Swapping side chains on a minibinder for a Zixibacteria thioesterase

The target is a thioesterase domain-containing protein from unclassified candidate division Zixibacteria.

Target sequence: MKAPNYPSDWKEVKAYRNCFVCGEDNKDGLQVKFYSDGKVARAEFVPTEKVSGYKNIFHGGVMAALLDEVMIKTVIANDWVAVTTRMSLSYKRPAKVGEKILFRGEIVESKKKIVRTKGEARNDEGELLAEATGDFFIVEGELKQKLSESLER

Starting binder: DDNYEEVTVTIDKGKFSIKFVFDEKFRLVDMDVKNEAGVSLREAERYVREKRREHPELNFDLDMIFFLLWYYLNQ

A model of the two together, with the target as the first chain:
């Protein structure tokens, strides 16, 4: 067990078994763990050559997947089931293979079924590598049950 | 207490209905779909476009609404 990098009141956020980003059973995925206090979520990731775009540069699409995930983990941490309805992303600096990247997602606004979030990826020196916003719609009732069944196998 | 005014708009076709709730900035914040009639996605989208024309002041985010309708109607 690695030393904690998060406040003591933060908890590991549920992972779906075969999710590309967080799934424990997806051997071709990133298998990243996420932690949250219910409003903010965080994760760390060190890109390997498997997720490079240009030589030694972290693939922008995989950066996007991690930003999407860290943002929706704020939603999942509240025991909500949701779908992403909109995401925007700005790349600020290339991220390098072997570079430790710190991901942070935060709920900006929550009204009824809509949750708006923002996400950031920074290197270990604190430089902003990318930032994103995400809009999520919380599903309930029959739809929640159906989506929950398809996500846990 | 509620610190903002909500606007509720309903498409009511008997055993098919959609309830939309918009916040004080006219943004969609809630959507609830009941489809006991088995209305198709294409038909539901038509109803939404018709209702939007009745409410030009409201931000019917059609991309979001149609995306959510897929989940509600094709599950």
């Amino acid at each position: 067990m690695k030393a904690p990098n998060y406040p003591s009141d933060w908890k590991e956020v549920k992972a779906y078994r075969n999710c590309f980003v967080c799934g424990e059973d997806n051997k071709d995925g990133l298998q990243v763990k996420f932690y949250s206090d219910g409003k903010v979520a965080r994760a760390e990731f060190v890109p390997t050559e498997k997720v490079s775009g240009y030589k030694n540069i972290f693939h922008g699409g995989v950066m996007a997947a991690l930003l999407d995930e860290v943002m929706i983990k704020t939603v999942i941490a509240n025991d909500w089931v949701a779908v992403t309805t909109r995401m925007s992303l700005s790349y600020k600096r290339p991220a390098k293979v072997g570079e430790k990247i710190l991901f942070r997602g935060e709920i900006v606004e929550s009204k009824k079924k809509i949750v708006r979030t923002k996400g950031e990826a920074r290197n270990d020196e604190g430089e902003l590598l990318a930032e994103a916003t995400g809009d999520f719609f919380i599903v309930e009732g029959e739809l929640k049950q159906k989506l929950s069944e398809s996500l846990e196998r | 207490d509620d610190n903002y005014e909500e606007v509720t708009v309903t498409i009511d076709k008997g055993k098919f209905s959609i309830k939309f709730v918009f916040d004080e900035k006219f943004r969609l914040v809630d959507m609830d779909v009941k489809n006991e009639a088995g209305v198709s996605l294409r038909e539901a989208e038509r109803y939404v476009r018709e209702k939007r024309r009745e409410h030009p002041e409201l931000n019917f985010d059609l991309d979001m609404i149609f995306f959510l309708l897929w989940y509600y109607l094709n599950q």

Every structure and every effect on binding described here is a computer prediction, not a measurement.

1. Q: Binder loop residues Leu28 and Gln75 graze target Ile114 and rest on target Leu143, respectively. What do Leu28Ile and Gln75Tyr do?
A: They give a predicted gain and form the new baseline. Ile28 still only grazes Ile114. Tyr75 spans target Leu143, Lys146 and Leu147 and hydrogen-bonds to Lys146 through a backbone atom, so its wider reach is the likelier cause.

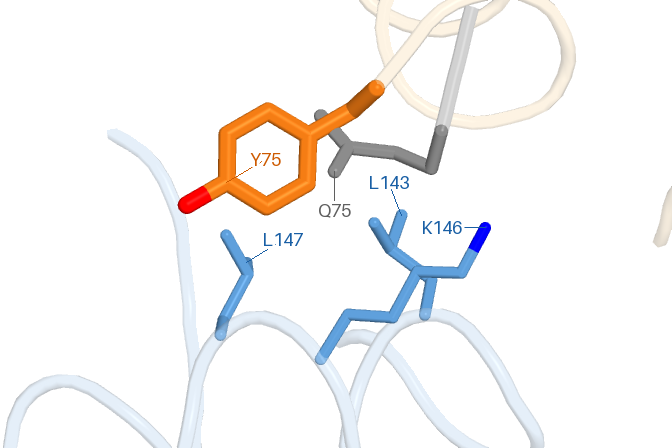
Gln75Tyr beside target Leu143, Lys146 and Leu147, with old side chains gray, new ones orange and target residues blue. Only one of the repeated predictions is pictured each time, with dashes for its possible hydrogen bonds; the text goes by what most predictions agree on, which may be fewer bonds.

2. Q: Binder Asp30 salt-bridges target Lys113, while Tyr71 and Tyr75 share target Leu143 and Leu147. How do Asp30Leu, Tyr71His and Tyr75Phe fare?
A: The design is far less likely to bind, by the model. Leu30 cannot pair with lysine, both new rings miss Leu147, and the hydrogen bond to target Lys146 disappears. Any of these could contribute.

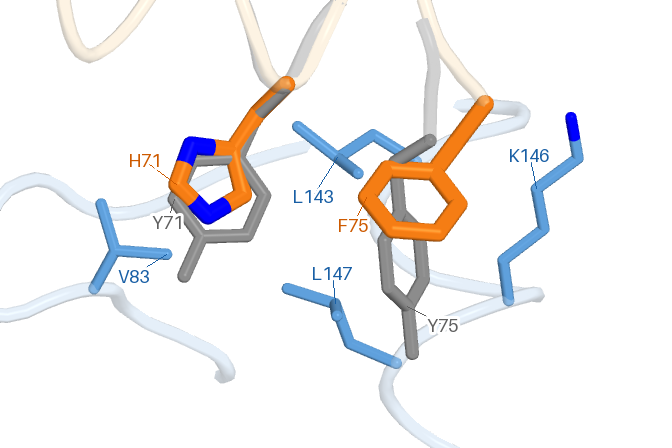
Tyr75Phe and Tyr71His near target Val83, Leu143, Lys146 and Leu147.

3. Q: Binder Glu6 and Asp61 pair with target Lys112 and Arg86, and helical Leu68 lies against target Thr85 and Phe137. What follows from Glu6Tyr, Asp61Tyr and Leu68Ser?
A: A large predicted loss, with no reliable placement of the binder. Removing two acids and a hydrophobic anchor together may be too much.

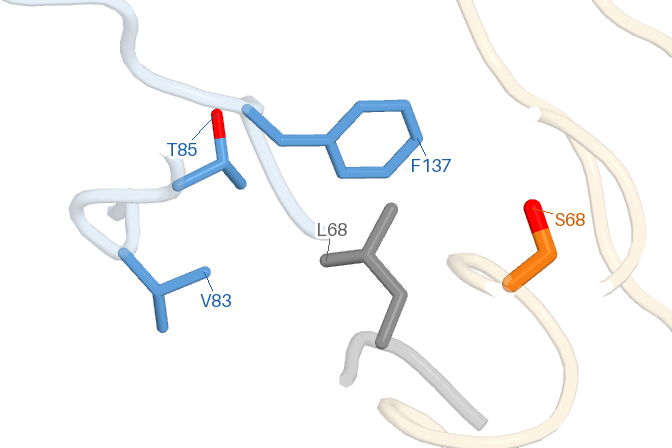
Leu68Ser, overlaid on the earlier design's pose, with target Val83, Thr85 and Phe137.

4. Q: Binder Glu6 and Glu24 pair with target Lys112 and Lys111, and Phe67 brushes target Val83, Thr84 and Thr85. What about Glu6Lys, Glu24Gln and Phe67Pro?
A: This design underperforms badly in silico. Both salt bridges go, though binder Asp30 gains one to Lys112. Lys6 brings positive charge toward a lysine, and Pro67, which makes no lasting contact, probably disturbs the binder's second helix.

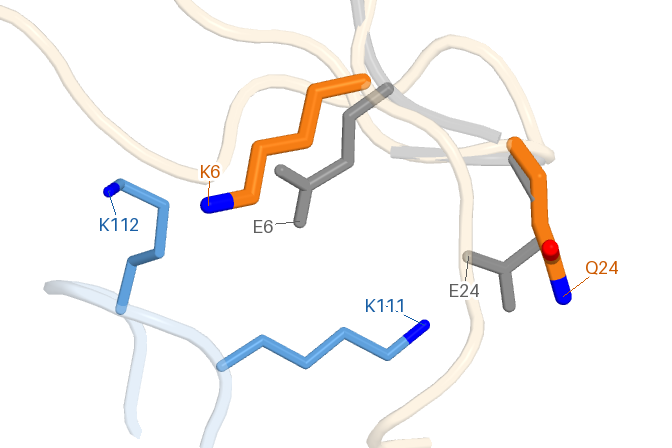
Glu6Lys and Glu24Gln near target Lys111 and Lys112.

5. Q: Binder Asp30, on the third strand, pairs with target Lys113, and helical Tyr71 covers target Val83, Leu143 and Leu147. What happens with Asp30Tyr and Tyr71Asp?
A: The predicted loss is large, and the binder's position becomes uncertain. The swaps plausibly mismatch both sites, taking an acid from lysines and offering one to a hydrophobic patch.

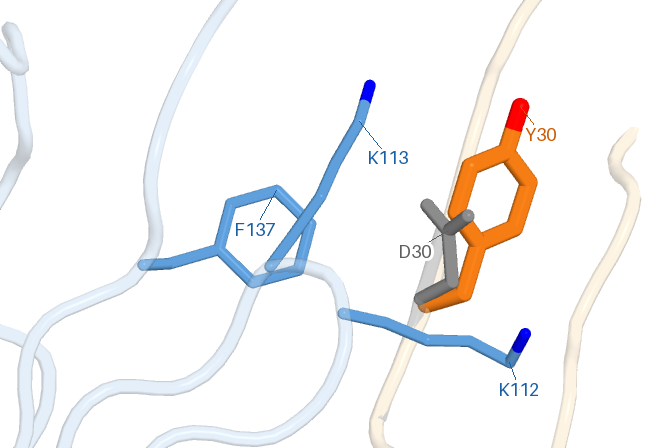
Asp30Tyr with target Lys112, Lys113 and Phe137.

6. Q: Binder Met31 and Leu68 both touch target Phe137, and Tyr75 lies along target Leu143, Lys146 and Leu147. How does the model judge Met31Tyr, Leu68Lys and Tyr75Trp?
A: As far less likely to bind, with no dependable pose. Burying lysine's charge beside Phe137 is a likely problem, though the two bulkier rings may also fit poorly.

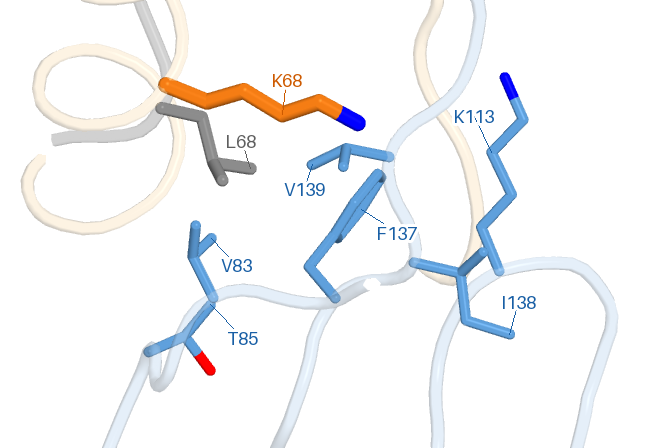
Leu68Lys amid target Val83, Thr85, Phe137 and Val139.

7. Q: Binder loop residue Asp23 pairs with target Lys111, and helical Tyr72 leans on target Leu143. What comes of Asp23Gln and Tyr72Leu?
A: A large predicted loss. Gln23 hydrogen-bonds to Lys111 and Leu72 still meets Leu143, but binder Glu24 loses its own bridge to Lys111 and Tyr71 leaves target Leu147. Stripping Lys111 of both acidic partners may explain part of the drop.

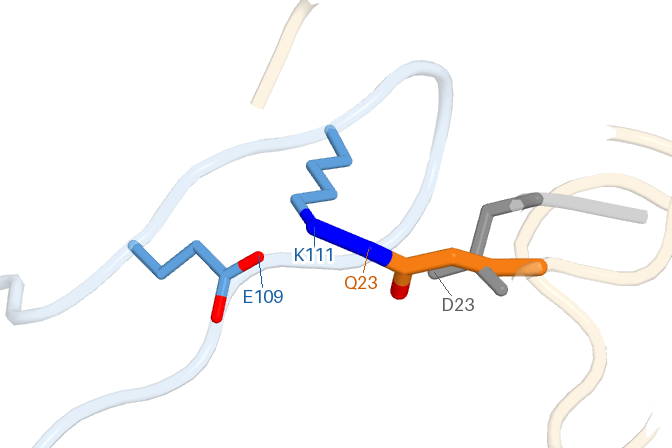
Asp23Gln near target Glu109 and Lys111.

8. Q: On the binder's strands, Glu6 pairs with target Lys112, Val21 rests against it, and Met31 touches target Phe137. What do Glu6Asp, Val21Glu and Met31Leu change?
A: Predicted binding is essentially unchanged, so the baseline stays. Asp6 bridges target Lys111 and Lys112, Glu21 bridges Lys112, and Leu31 keeps Phe137, while binder Asp23 loses its bridge. The acids may simply compete for the same lysines.

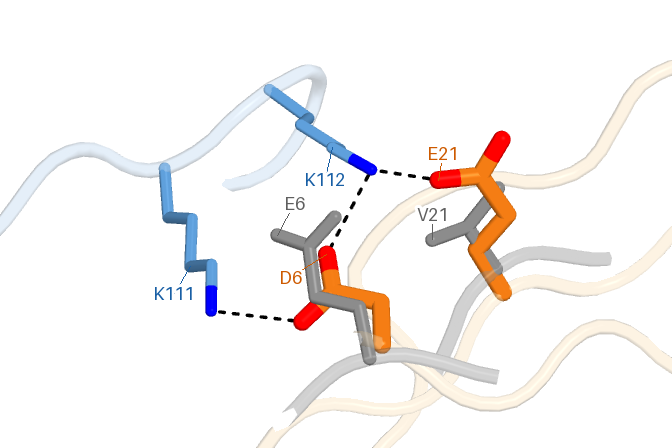
Glu6Asp and Val21Glu beside target Lys111 and Lys112.

9. Q: Binder Glu24 pairs with target Lys111, and helical Met64 reaches target Thr85 and Ile114. How do Glu24Ile and Met64Val compare?
A: They underperform in silico. Ile24 has no stable partner, Val64 keeps only Thr85, and binder Tyr71 slips off target Leu147. Valine is probably too short here, and its branching suits helices poorly.

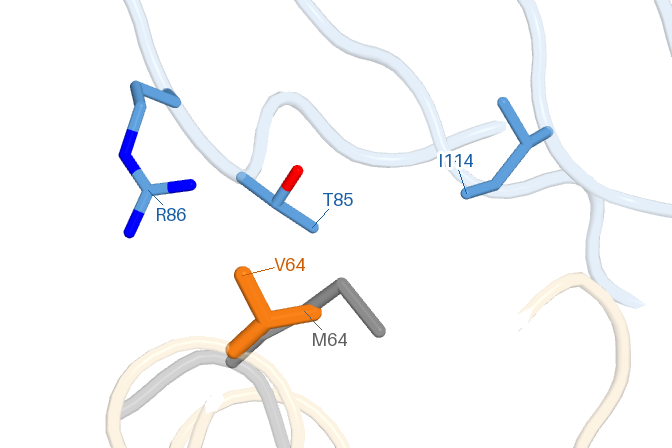
Met64Val with target Thr85, Arg86 and Ile114.

10. Q: Binder Glu6 pairs with target Lys112, while Met64 and Leu68 cover target Thr85, Ile114 and Phe137. What results from Glu6Tyr, Met64Tyr and Leu68Tyr?
A: The design is much less likely to bind, by the model. Tyr6 loses the salt bridge, yet Tyr64 hydrogen-bonds to target Arg86 and Asp135, and Tyr68 to the backbone of target Ile138. These added contacts do not explain the result, but the rings may crowd a surface suited to slimmer residues.

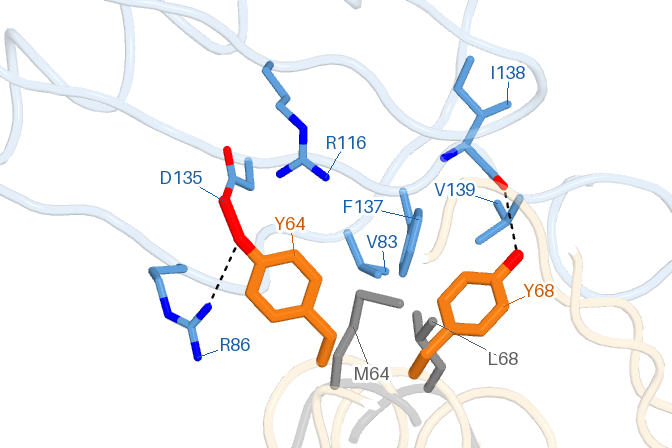
Met64Tyr and Leu68Tyr among target Val83, Arg86, Asp135, Phe137 and Ile138.

11. Q: Binder Asp61 pairs with target Arg86, and Tyr72 and Tyr75 both touch target Leu143. Where do Asp61Ser, Tyr72Phe and Tyr75Gln lead?
A: To a large predicted loss. Ser61 gives up Arg86, Phe72 shifts to target Phe137, and Gln75 holds only Leu143. Binder Tyr71 also leaves target Leu147, so weaker coverage of the target helix probably compounds the missing salt bridge.

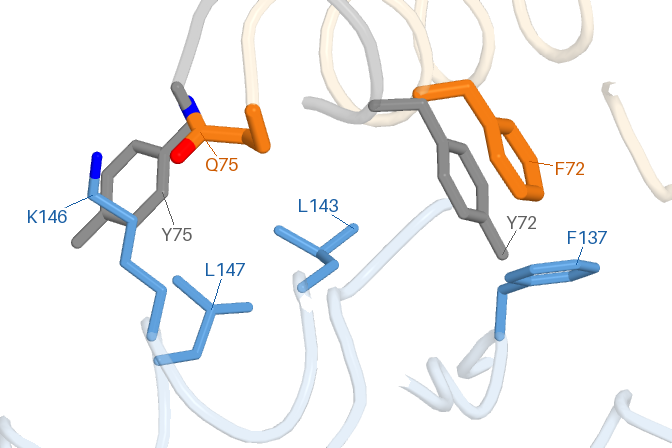
Tyr75Gln and Tyr72Phe near target Phe137, Leu143, Lys146 and Leu147.

12. Q: Binder loop residue Lys25 has no regular target partner, and Leu68 sits on target Thr85 and Phe137. What is the effect of Lys25Asp and Leu68Ile?
A: The design outperforms in silico and becomes the baseline. Ile68 keeps both partners, binder Phe67 settles onto target Val83, and Asp25 makes no steady contact. Either subtler packing or a more negative loop near the target's lysines could be responsible.

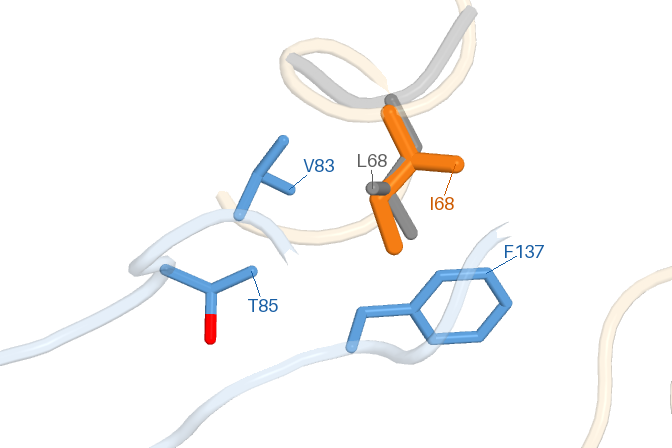
Leu68Ile with target Val83, Thr85 and Phe137.

13. Q: Binder Glu6 pairs with target Lys112, Phe67 covers target Val83 and Thr85, and Ile68 meets Thr85 and target Phe137. How do Glu6Asn, Phe67Met and Ile68Tyr perform?
A: They bring a predicted loss, despite a new bridge from binder Asp63 to target Arg86. Asn6 loses its charge pairing, Met67 only skims target Thr84, and Tyr68 trades Thr85 for target Val139. Uncovering Thr85 may be the cost.

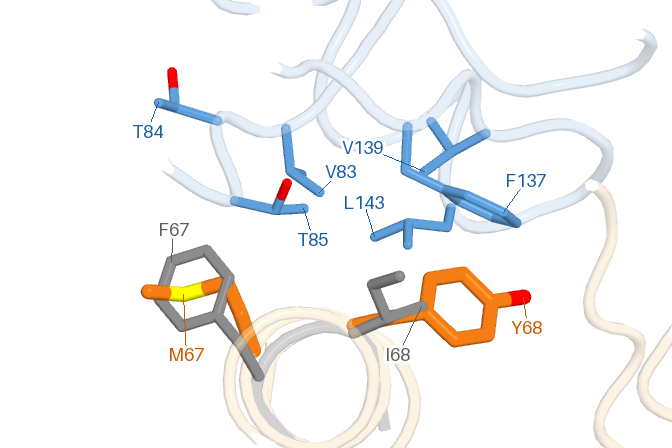
Ile68Tyr and Phe67Met around target Val83, Thr84, Thr85, Phe137 and Val139.

14. Q: Binder Glu5 and Phe26 have no steady target contacts, while loop residue Arg27 pairs with target Glu109 close to target Lys111 and Arg116. What do Glu5Arg, Phe26Asn and Arg27Glu yield?
A: A predicted gain, and all three enter the baseline. None makes a lasting contact, and binder Glu6 and Glu24 lose their salt bridges, while Tyr4 gains target Lys112 and Met64 gains target Phe137. Relief of repulsion at position 27 is a plausible but unisolated cause.

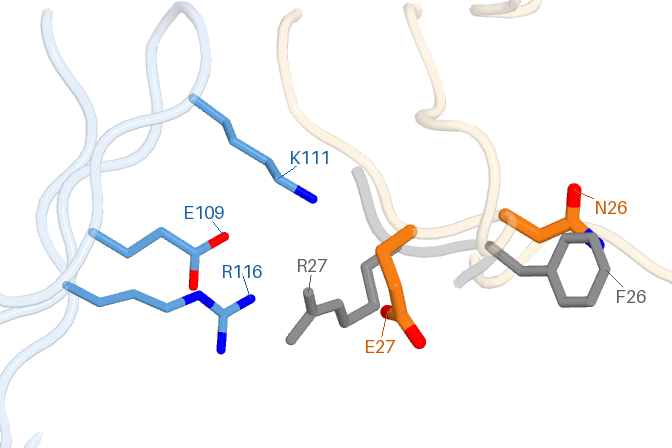
Arg27Glu and Phe26Asn near target Glu109, Lys111 and Arg116.

15. Q: Binder Met31 touches target Phe137, and Tyr75 covers target Leu143, Lys146 and Leu147. What happens with Met31Gly and Tyr75Glu?
A: Binding becomes far less likely, by the model. Gly31 offers only a backbone hydrogen bond to target Lys113, Glu75 disengages, and binder Met64 loses Phe137. Both hydrophobic patches appear to suffer.

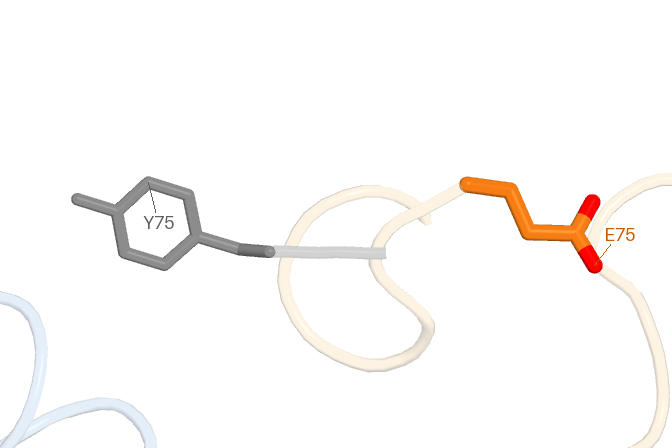
Tyr75Glu, with the old binder overlaid on the new pose.

16. Q: Arg52, in the binder's first helix, has no steady target contact, and Phe67 rests on target Val83 and Thr85. How do Arg52Ala and Phe67Tyr fare?
A: They hold level in silico and are not kept. Ala52 stays uninvolved and Tyr67 touches only lightly, while binder Tyr72 gains a hydrogen bond to the backbone of target Glu140. These changes may offset each other.

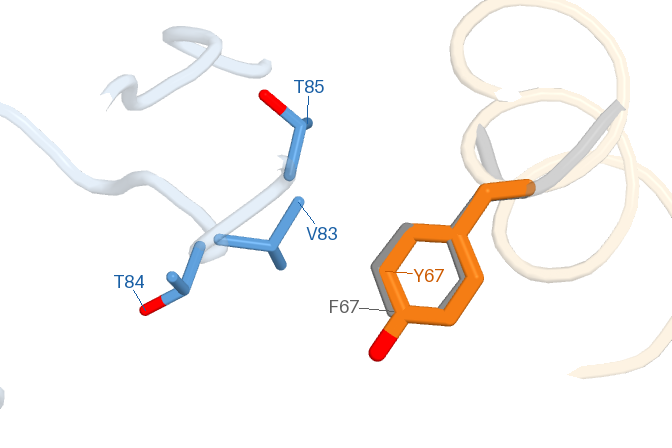
Phe67Tyr beside target Val83, Thr84 and Thr85.

The best overall is design 14, carrying Glu5Arg, Lys25Asp, Phe26Asn, Arg27Glu, Leu28Ile, Leu68Ile and Gln75Tyr. It far outperforms the start in silico, with a confidently predicted interface.

Final binder: DDNYREVTVTIDKGKFSIKFVFDEDNEIVDMDVKNEAGVSLREAERYVREKRREHPELNFDLDMIFFILWYYLNY

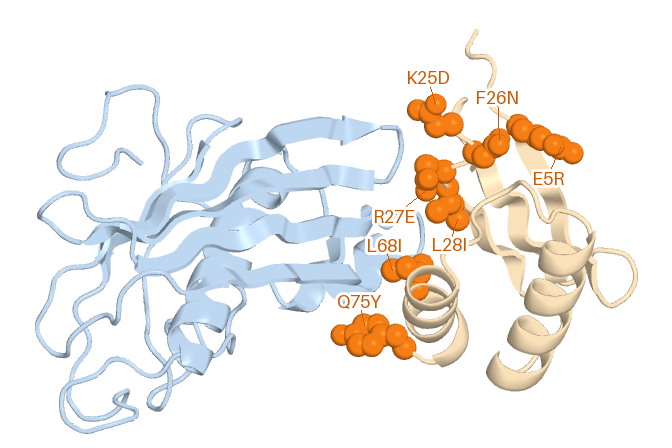
The final complex, with the target pale blue, the binder pale orange and side chains that differ from the start as orange spheres.

The predictions favor hydrophobic coverage of target Val83, Thr85, Ile114 and Phe137, using methionine at binder positions 31 and 64, an aromatic ring at 67 and isoleucine or leucine at 68. They favor binder tyrosines at 71, 72 and 75 against the target helix bearing Leu143, Lys146 and Leu147. Binder Val29 adds a backbone hydrogen bond to target Lys113, while binder Asp23, Asp30 and Asp61 pair with target Lys111, Lys113 and Arg86. The bridges from binder Glu6 and Glu24 appear dispensable, and extra acids around target Lys112 show no benefit.

Because swaps come in groups, the cautions are inferences. The predictions argue against positive charge in the binder loop near target Lys111, proline in the contacting helix, charges on the hydrophobic patches, shrinking binder position 31 or 64 to a small side chain, and tyrosine at 64 or 68.